User: The target is a DUF4325 domain-containing protein from Flavobacteriaceae.

Target sequence: MIQIELNKKYGPVISDEESKLIYDELINLIDNNKTVKLNFKDIITMSTKSAKRIFGEIYFKMKPEDFYNRIIIENASSILQEIIYDSIINYSEGENK

Starting nanobody, numbered sequentially along the chain: QVQLVESGGGLVQPGGSLRLSCAASGSFSYVFLSGWYRQAPGEQRESVASMTGGGGTEYADSVKGRFTISRDNAKNTVALQMNSLKPEDTAVYYCHAILFAGLDQRQYWGQGTQVTVSS

Folding the sequences together gives this model.
């Protein structure tokens, strides 16, 4: 299991450019049969665009059980929970192209 | 406490129909009822029908055209309409959900509902 401390790598706000790096890292880890724990401790926010890139797009491409067995979300504030939830529910294919 | 409760299972003749329902209850945030799985005796649990992101759906090849998944986000329920049932569909059916329990995202499984297709 690989653990990513998002605040330590990116600080308290995840930028759009950083969301591209997170997406690429997650896809690489998933392709290499790894499980990833994303620790959101001390992350204040991210944009809807960033959340759709990280969670909406990956969730759209995977079976639901595979996604939740491979990507574990911890320490998400209520604001982040809403952003993450909306990013999955409101995702449109190809939206981030 | 979070609990997923399935209903609608039972005994039905081949060619018959059943409608399964699953509801989430308890203390949670942002529940996503992602789909239905089934497990026959001595077999591994398999995905039957799932809700993809953005409102799409995916079905196992063995049930395409016969089963339809639907979700009511306002009521936190998911349903599986099962038509043209075959003996091969006999299994315990489980619903699956993802939700936030406190600050952490967790996955949950229902206790299961038996579906038996027999003459």
């Amino acid at each position: 299991m690989i653990q990513i401390e998002l605040n330590k790598k990116y600080g308290p706000v995840i930028s759009d450019e950083e969301s591209k790096l997170i997406y690429d890292e997650l896809i690489n880890l998933i392709d290499n049969n790894k499980t990833v724990k994303l620790n959101f401790k001390d992350i204040i926010t991210m944009s809807t665009k960033s959340a759709k890139r990280i969670f909406g797009e990956i969730y759209f491409k995977m079976k639901p059980e595979d996604f939740y067995n491979r990507i574990i979300i911890e320490n998400a504030s209520s604001i982040l929970q809403e952003i993450i939830y909306d990013s999955i529910i409101n995702y449109s294919e190809g939206e981030n192209k | 406490q979070v609990q997923l409760v399935e209903s609608g299972g039972g005994l039905v003749q081949p060619g018959g129909s059943l409608r399964l329902s699953c509801a989430a209850s308890g203390s949670f945030s942002y529940v996503f009822l992602s789909g239905w799985y089934r497990q026959a005796p001595g077999e591994q649990r398999e995905s039957v029908a799932s809700m993809t992101g953005g409102g799409g759906t995916e079905y196992a090849d063995s049930v395409k055209g016969r089963f339809t998944i639907s979700r009511d986000n306002a009521k936190n329920t998911v349903a599986l309409q099962m038509n043209s049932l075959k003996p091969e569909d006999t299994a315990v059916y489980y619903c699956h959900a993802i939700l936030f329990a406190g600050l952490d995202q967790r996955q949950y499984w229902g206790q299961g509902t038996q579906v038996t297709v027999s003459s």

Expert: All structures and effects here come from computer predictions, and none has been confirmed by experiment.

User: The binder's Ser34, in CDR1, rests against the target's Pro64. Is S34A harmful or helpful to the complex?

Expert: Helpful, by a large predicted margin, so this mutant becomes the parent. Ala34 makes no steady contact, but the pose shifts. The binder's Phe32 leaves the target's Tyr59 and Ile89 for Tyr68, Tyr85 and Ile88, and its Gly54 loses a backbone hydrogen bond with Ile88. Removing the hydroxyl may let CDR1 settle better on this hydrophobic patch.

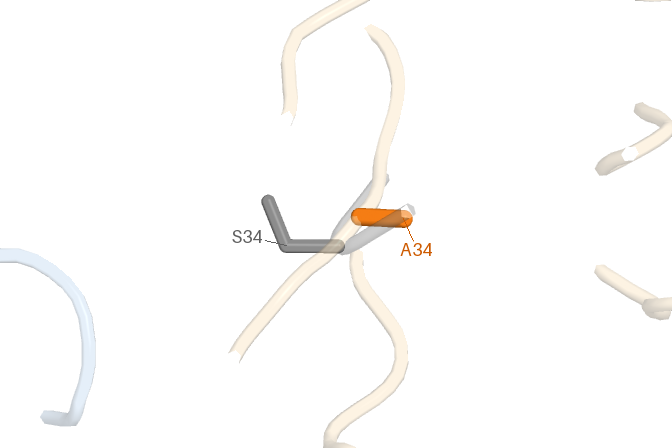
S34A with the old binder laid onto the new pose, old side chain gray and new orange, and no target residue (blue in other close-ups) near enough to draw. Only one of the repeated predictions is pictured each time, with dashes for its possible hydrogen bonds; the text goes by what most predictions agree on, which may be fewer bonds.

User: Gly54 in CDR2 only grazes the target's Ile89. Which binds more strongly, G54Y or the parent?

Expert: The parent, according to the model. Tyr54 packs on Ile89, and the binder's Phe100 gains contact with the target's Ala76, so the contacts don't explain the drop. The loop may need glycine's flexibility.

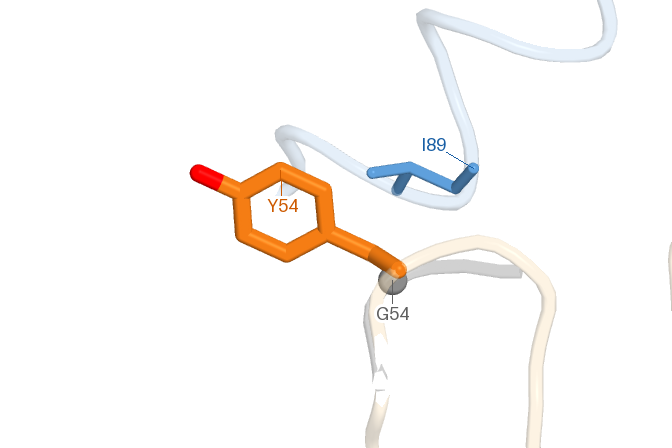
G54Y beside the target's Ile89.

User: Leu33 in CDR1 touches the target's Pro64, Glu65 and Tyr68. What's the verdict on L33I?

Expert: Indifferent, with no real change predicted, so leucine stays. Ile33 keeps only Tyr68, which suggests that the other two contacts add little.

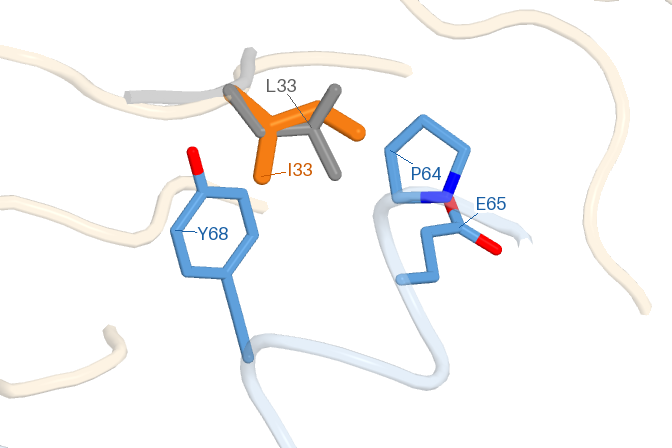
L33I with the target's Pro64, Glu65 and Tyr68.

User: Phe32 in CDR1 sits against the target's Tyr68, Tyr85 and Ile88. Before F32Y goes on an order sheet, does it hurt binding?

Expert: Yes, predicted binding suffers badly. Tyr32 keeps both tyrosines and loses Ile88, while the binder's Gly53 gains a backbone hydrogen bond to Tyr85. The added hydroxyl probably fits poorly in this snug, nonpolar site.

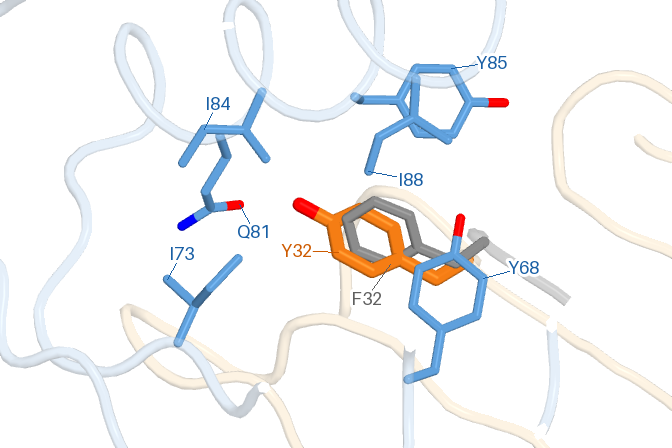
F32Y among the target's Tyr68, Ile73, Gln81, Ile84, Tyr85 and Ile88.

User: How is binding affected if that same phenylalanine is replaced through F32V?

Expert: Very negatively, in the prediction. Val32 still touches the target's Tyr68 and Tyr85, but not Ile88. The binder's Leu33 also comes off Tyr68, and its Gln107 loses a hydrogen bond to Asn69. Short, beta-branched valine may be unable to fill the site.

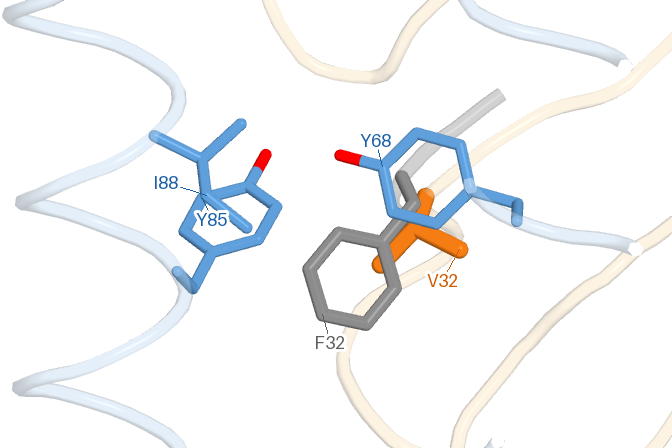
F32V with the target's Tyr68, Tyr85 and Ile88.

User: Asp104 in CDR3 lies against the target's Glu74 and hydrogen-bonds to the backbone of Asn75. Does D104R help or harm?

Expert: It is predicted to do considerable harm. Arg104 forms a salt bridge with Glu74, but the Asn75 bond disappears. The binder's Leu103 stops packing on Ala76, and its Gln105 loses a hydrogen bond to the Ile73 backbone. Aspartate's short reach to the target's backbone seems to matter more than pairing charges.

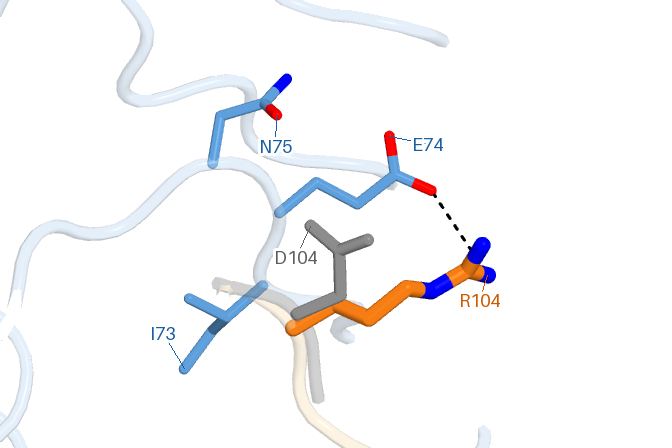
D104R with the target's Ile73, Glu74 and Asn75.

User: Leu103 in CDR3 packs on the target's Asn75 and Ala76 and pairs with both backbone to backbone. How does L103N rank against the parent?

Expert: They look equivalent in the model, so the parent stands. Asn103 keeps those contacts and adds a hydrogen bond to the target's Gln81. The backbone pairing, which either residue can supply, probably does most of the work.

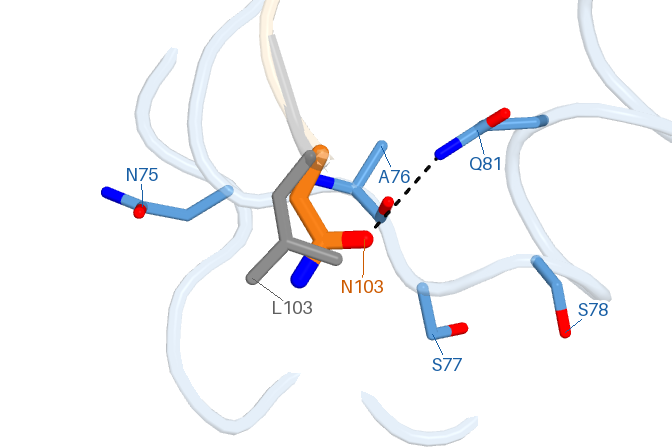
L103N near the target's Asn75, Ala76 and Gln81.

User: Tyr30 in CDR1 lies across Gln81, Glu82 and Tyr85 on a target helix. What's the verdict on Y30M?

Expert: Unfavorable, with weaker binding expected. Met30 keeps Glu82 and Tyr85 but loses Gln81, and a new contact between the binder's Phe100 and the target's Ala76 doesn't compensate. A broad ring probably covers this helix face better than a thin, flexible chain.

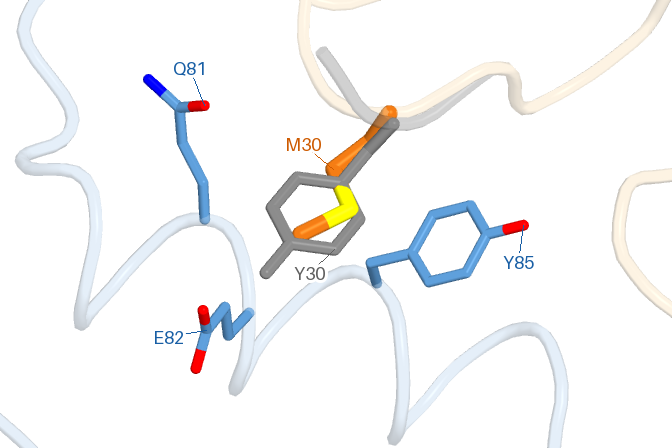
Y30M with the target's Gln81, Glu82 and Tyr85.

User: Val31 in CDR1 just brushes the target's Tyr85. Would V31G hurt binding?

Expert: Yes, it is predicted to be far worse. The model finds no reliable pose, so there are no new contacts to interpret. Valine may brace the loop carrying binder residues 30 and 32, which glycine could leave too loose.

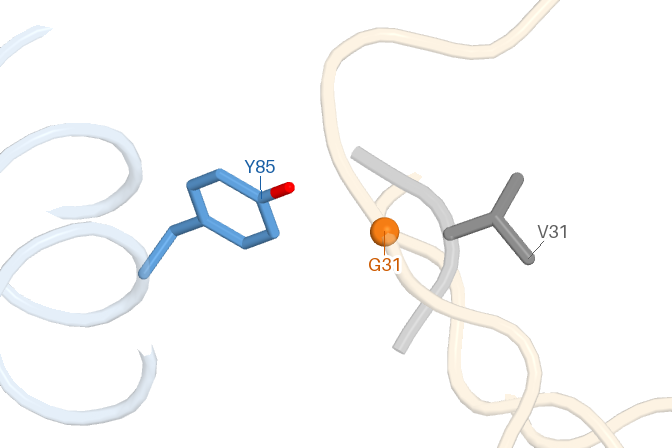
V31G near the target's Tyr85.

User: Back to Leu103, which meets the target's Asn75 and Ala76. How is binding affected by L103V?

Expert: It isn't, really, as modelled, and leucine stays. Val103 preserves the packing and backbone bonds, and the binder's Phe100 picks up Ala76. Together with the asparagine result, this suggests that the side chain is secondary here.

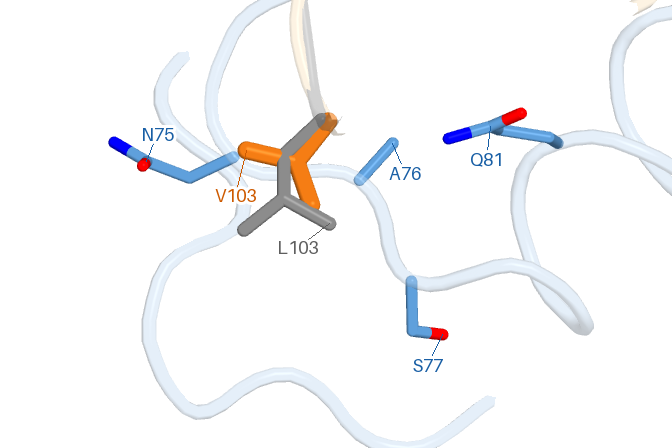
L103V with the target's Asn75, Ala76, Ser77 and Gln81.

User: Is Y30W harmful or helpful, given Tyr30's contacts with the target's Gln81, Glu82 and Tyr85?

Expert: Neither: it is predicted to be roughly neutral and isn't carried forward. Trp30 covers all three residues, consistent with a preference for an aromatic ring. Elsewhere, the binder's Thr52 gains packing and a hydrogen bond with Glu93, while its Phe32 loses Ile88.

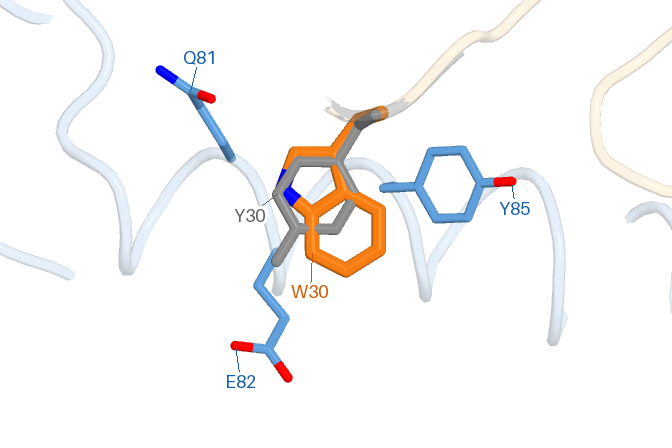
Y30W with the target's Gln81, Glu82 and Tyr85.

User: The parent still has Phe32 on the target's Tyr68, Tyr85 and Ile88. Which binds more strongly, F32L or the parent?

Expert: The mutant appears stronger in the prediction and becomes the parent. Leu32 keeps both tyrosines and loses Ile88, and the binder's Gly53 gains a backbone hydrogen bond to Tyr85. F32Y shows the same changes, so these contacts alone don't explain the gain. Leucine may simply fit better, being nonpolar, longer than valine and less bulky than a ring.

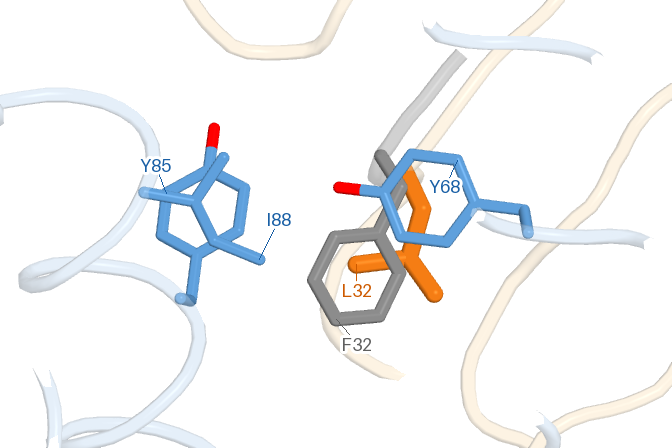
F32L with the target's Tyr68, Tyr85 and Ile88.

User: The backbone of Gly102 in CDR3 hydrogen-bonds to the target's Gln81. What's the verdict on G102D?

Expert: Strongly unfavorable for predicted binding. Asp102 has no lasting target contact, and the binder's Gln105 loses a hydrogen bond to the Ile73 backbone. This turn may need a backbone shape that glycine adopts most easily.

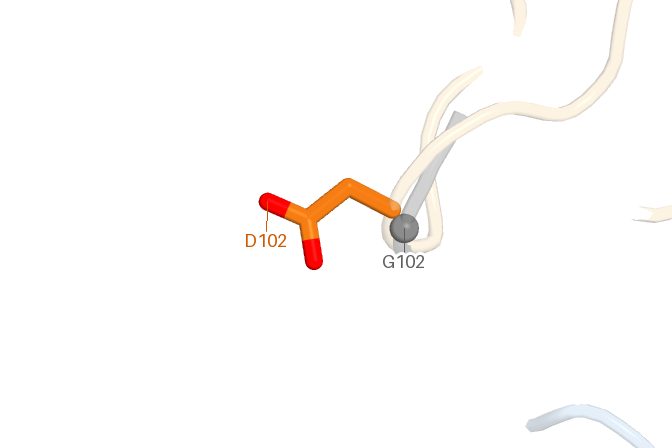
G102D, with no target residue near enough to draw.

User: Gln105 in CDR3 hydrogen-bonds to the backbone of the target's Tyr68, Ile71 and Ile73, packs on Ile72 and Ile73, and pairs its own backbone with Ile73. Does Q105T hurt?

Expert: Yes, modelled binding suffers. Thr105 holds on to Ile73 but loses the other three residues, although the binder's Leu33 gains contact with Pro64. Threonine is probably too short to reach the backbone groups that glutamine's amide ties together.

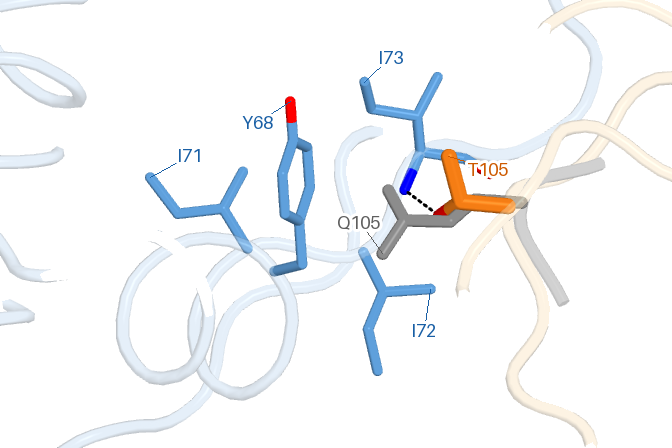
Q105T with the target's Tyr68, Ile71, Ile72 and Ile73.

User: Phe100 in CDR3 presses on the target's Ile73 and Gln81. How is binding affected by F100L?

Expert: Negatively, with a large predicted loss. Leu100 touches Tyr85 instead, the binder's Ser29 and Tyr30 both lose Gln81, and Tyr30 also loses Glu82. New contacts form, from the binder's Ser47 to Glu65, Ile98 to Asn69 and Gln105 to Tyr85, but don't make up for it. The ring likely anchors CDR3 between the target's strand and helix, keeping CDR1 in place too.

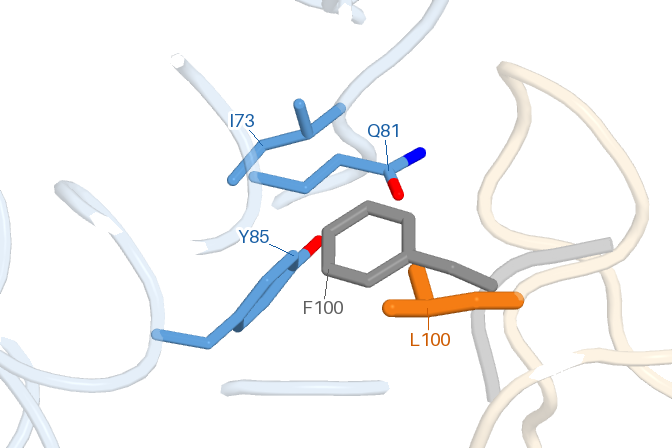
F100L with the target's Ile73, Gln81 and Tyr85.

User: Ser29 in CDR1 hydrogen-bonds to the target's Gln81. Is S29T harmful or helpful?

Expert: Neither, by the prediction, so serine stays. Thr29 also has a hydroxyl and keeps the bond, and its extra methyl seems to make no difference.

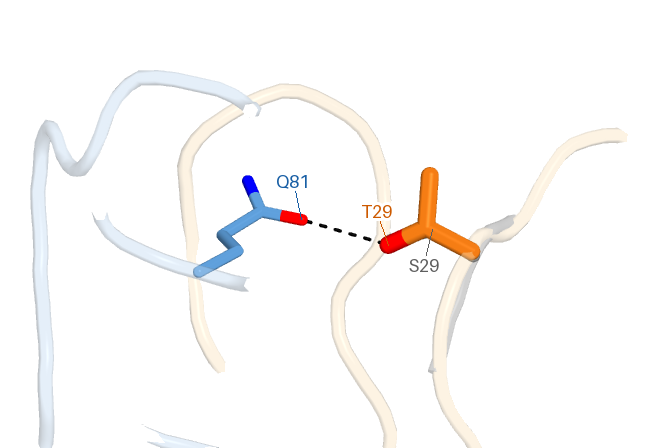
S29T beside the target's Gln81.

User: Leu32 in CDR1 packs on the target's Tyr68 and Tyr85. How does L32W rank against the parent?

Expert: The parent is expected to bind far more strongly. Trp32 keeps both tyrosines and also reaches the target's Phe67, Ile73, Ile84 and Ile88. The added contacts may reflect crowding, with the double ring too large for the site.

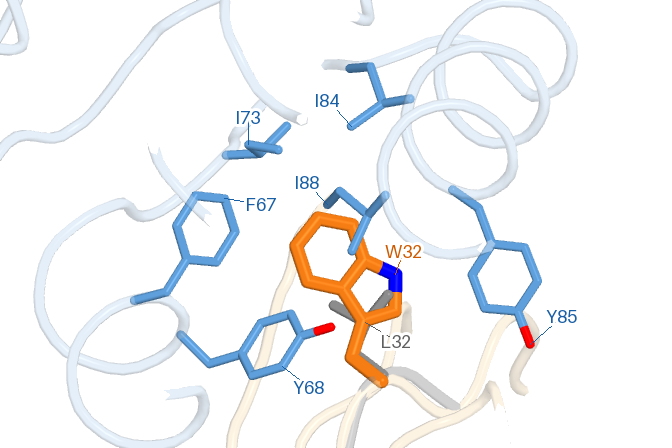
L32W among the target's Phe67, Tyr68, Ile73, Ile84, Tyr85 and Ile88.

User: The backbone of Gly53 in CDR2 hydrogen-bonds to the target's Tyr85. What's the verdict on G53I?

Expert: Unfavorable, with weaker binding predicted. Ile53 packs on Tyr85, Ile88 and Ile89, but the hydrogen bond goes and the binder's Leu32 loses Tyr85. The new side chain probably disturbs a close approach that glycine allows.

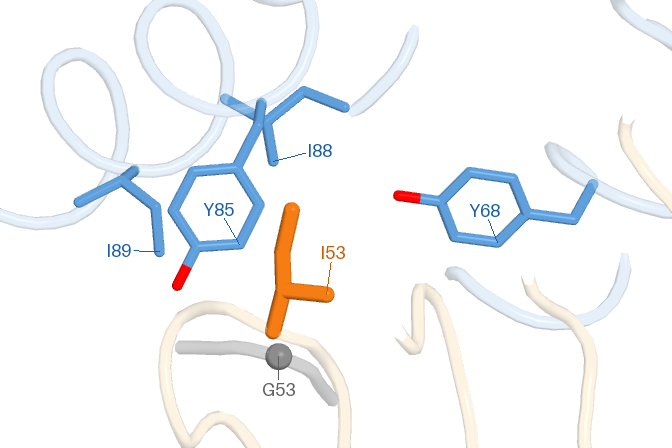
G53I with the target's Tyr68, Tyr85, Ile88 and Ile89.

User: Which design is best overall, and what does this target want from a binder?

Expert: The best carries S34A and F32L. It is predicted to bind far better than the starting nanobody, with a confidently modelled interface.

Its sequence is: QVQLVESGGGLVQPGGSLRLSCAASGSFSYVLLAGWYRQAPGEQRESVASMTGGGGTEYADSVKGRFTISRDNAKNTVALQMNSLKPEDTAVYYCHAILFAGLDQRQYWGQGTQVTVSS

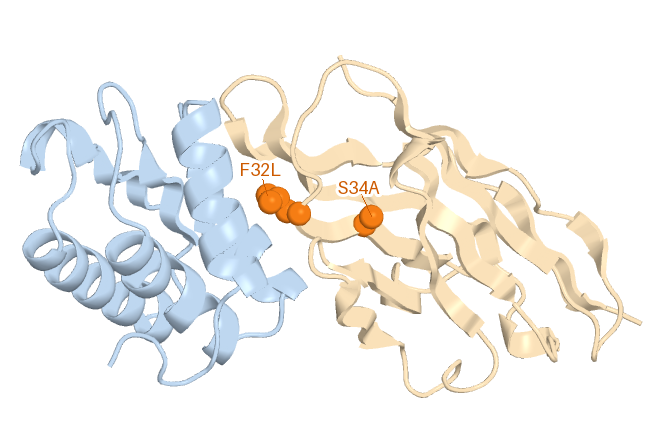
The whole final complex, with the target pale blue, the binder pale orange and the side chains changed by S34A and F32L as orange spheres.

In CDR1, the predictions favor a medium-sized, nonpolar side chain at binder position 32, against the target's Tyr68 and Tyr85. Leucine does best, followed by phenylalanine, while valine, tyrosine and tryptophan fare poorly. They also favor alanine over serine at 34, an aromatic ring at 30, and valine over glycine at 31.

In CDR3, they favor Phe100 against the target's Ile73 and Gln81, with Asp104 and Gln105 hydrogen-bonding to the target's backbone. Binder positions 29, 33 and 103 tolerate the substitutions tried, with the hydroxyl at 29 and the backbone pairing at 103 preserved.

The predictions argue against replacing the binder's glycines at 53, 54 and 102, at least with the residues tried. They also disfavor adding bulk just to gain contacts, or trading a hydrogen bond to the target's backbone for a salt bridge with its Glu74.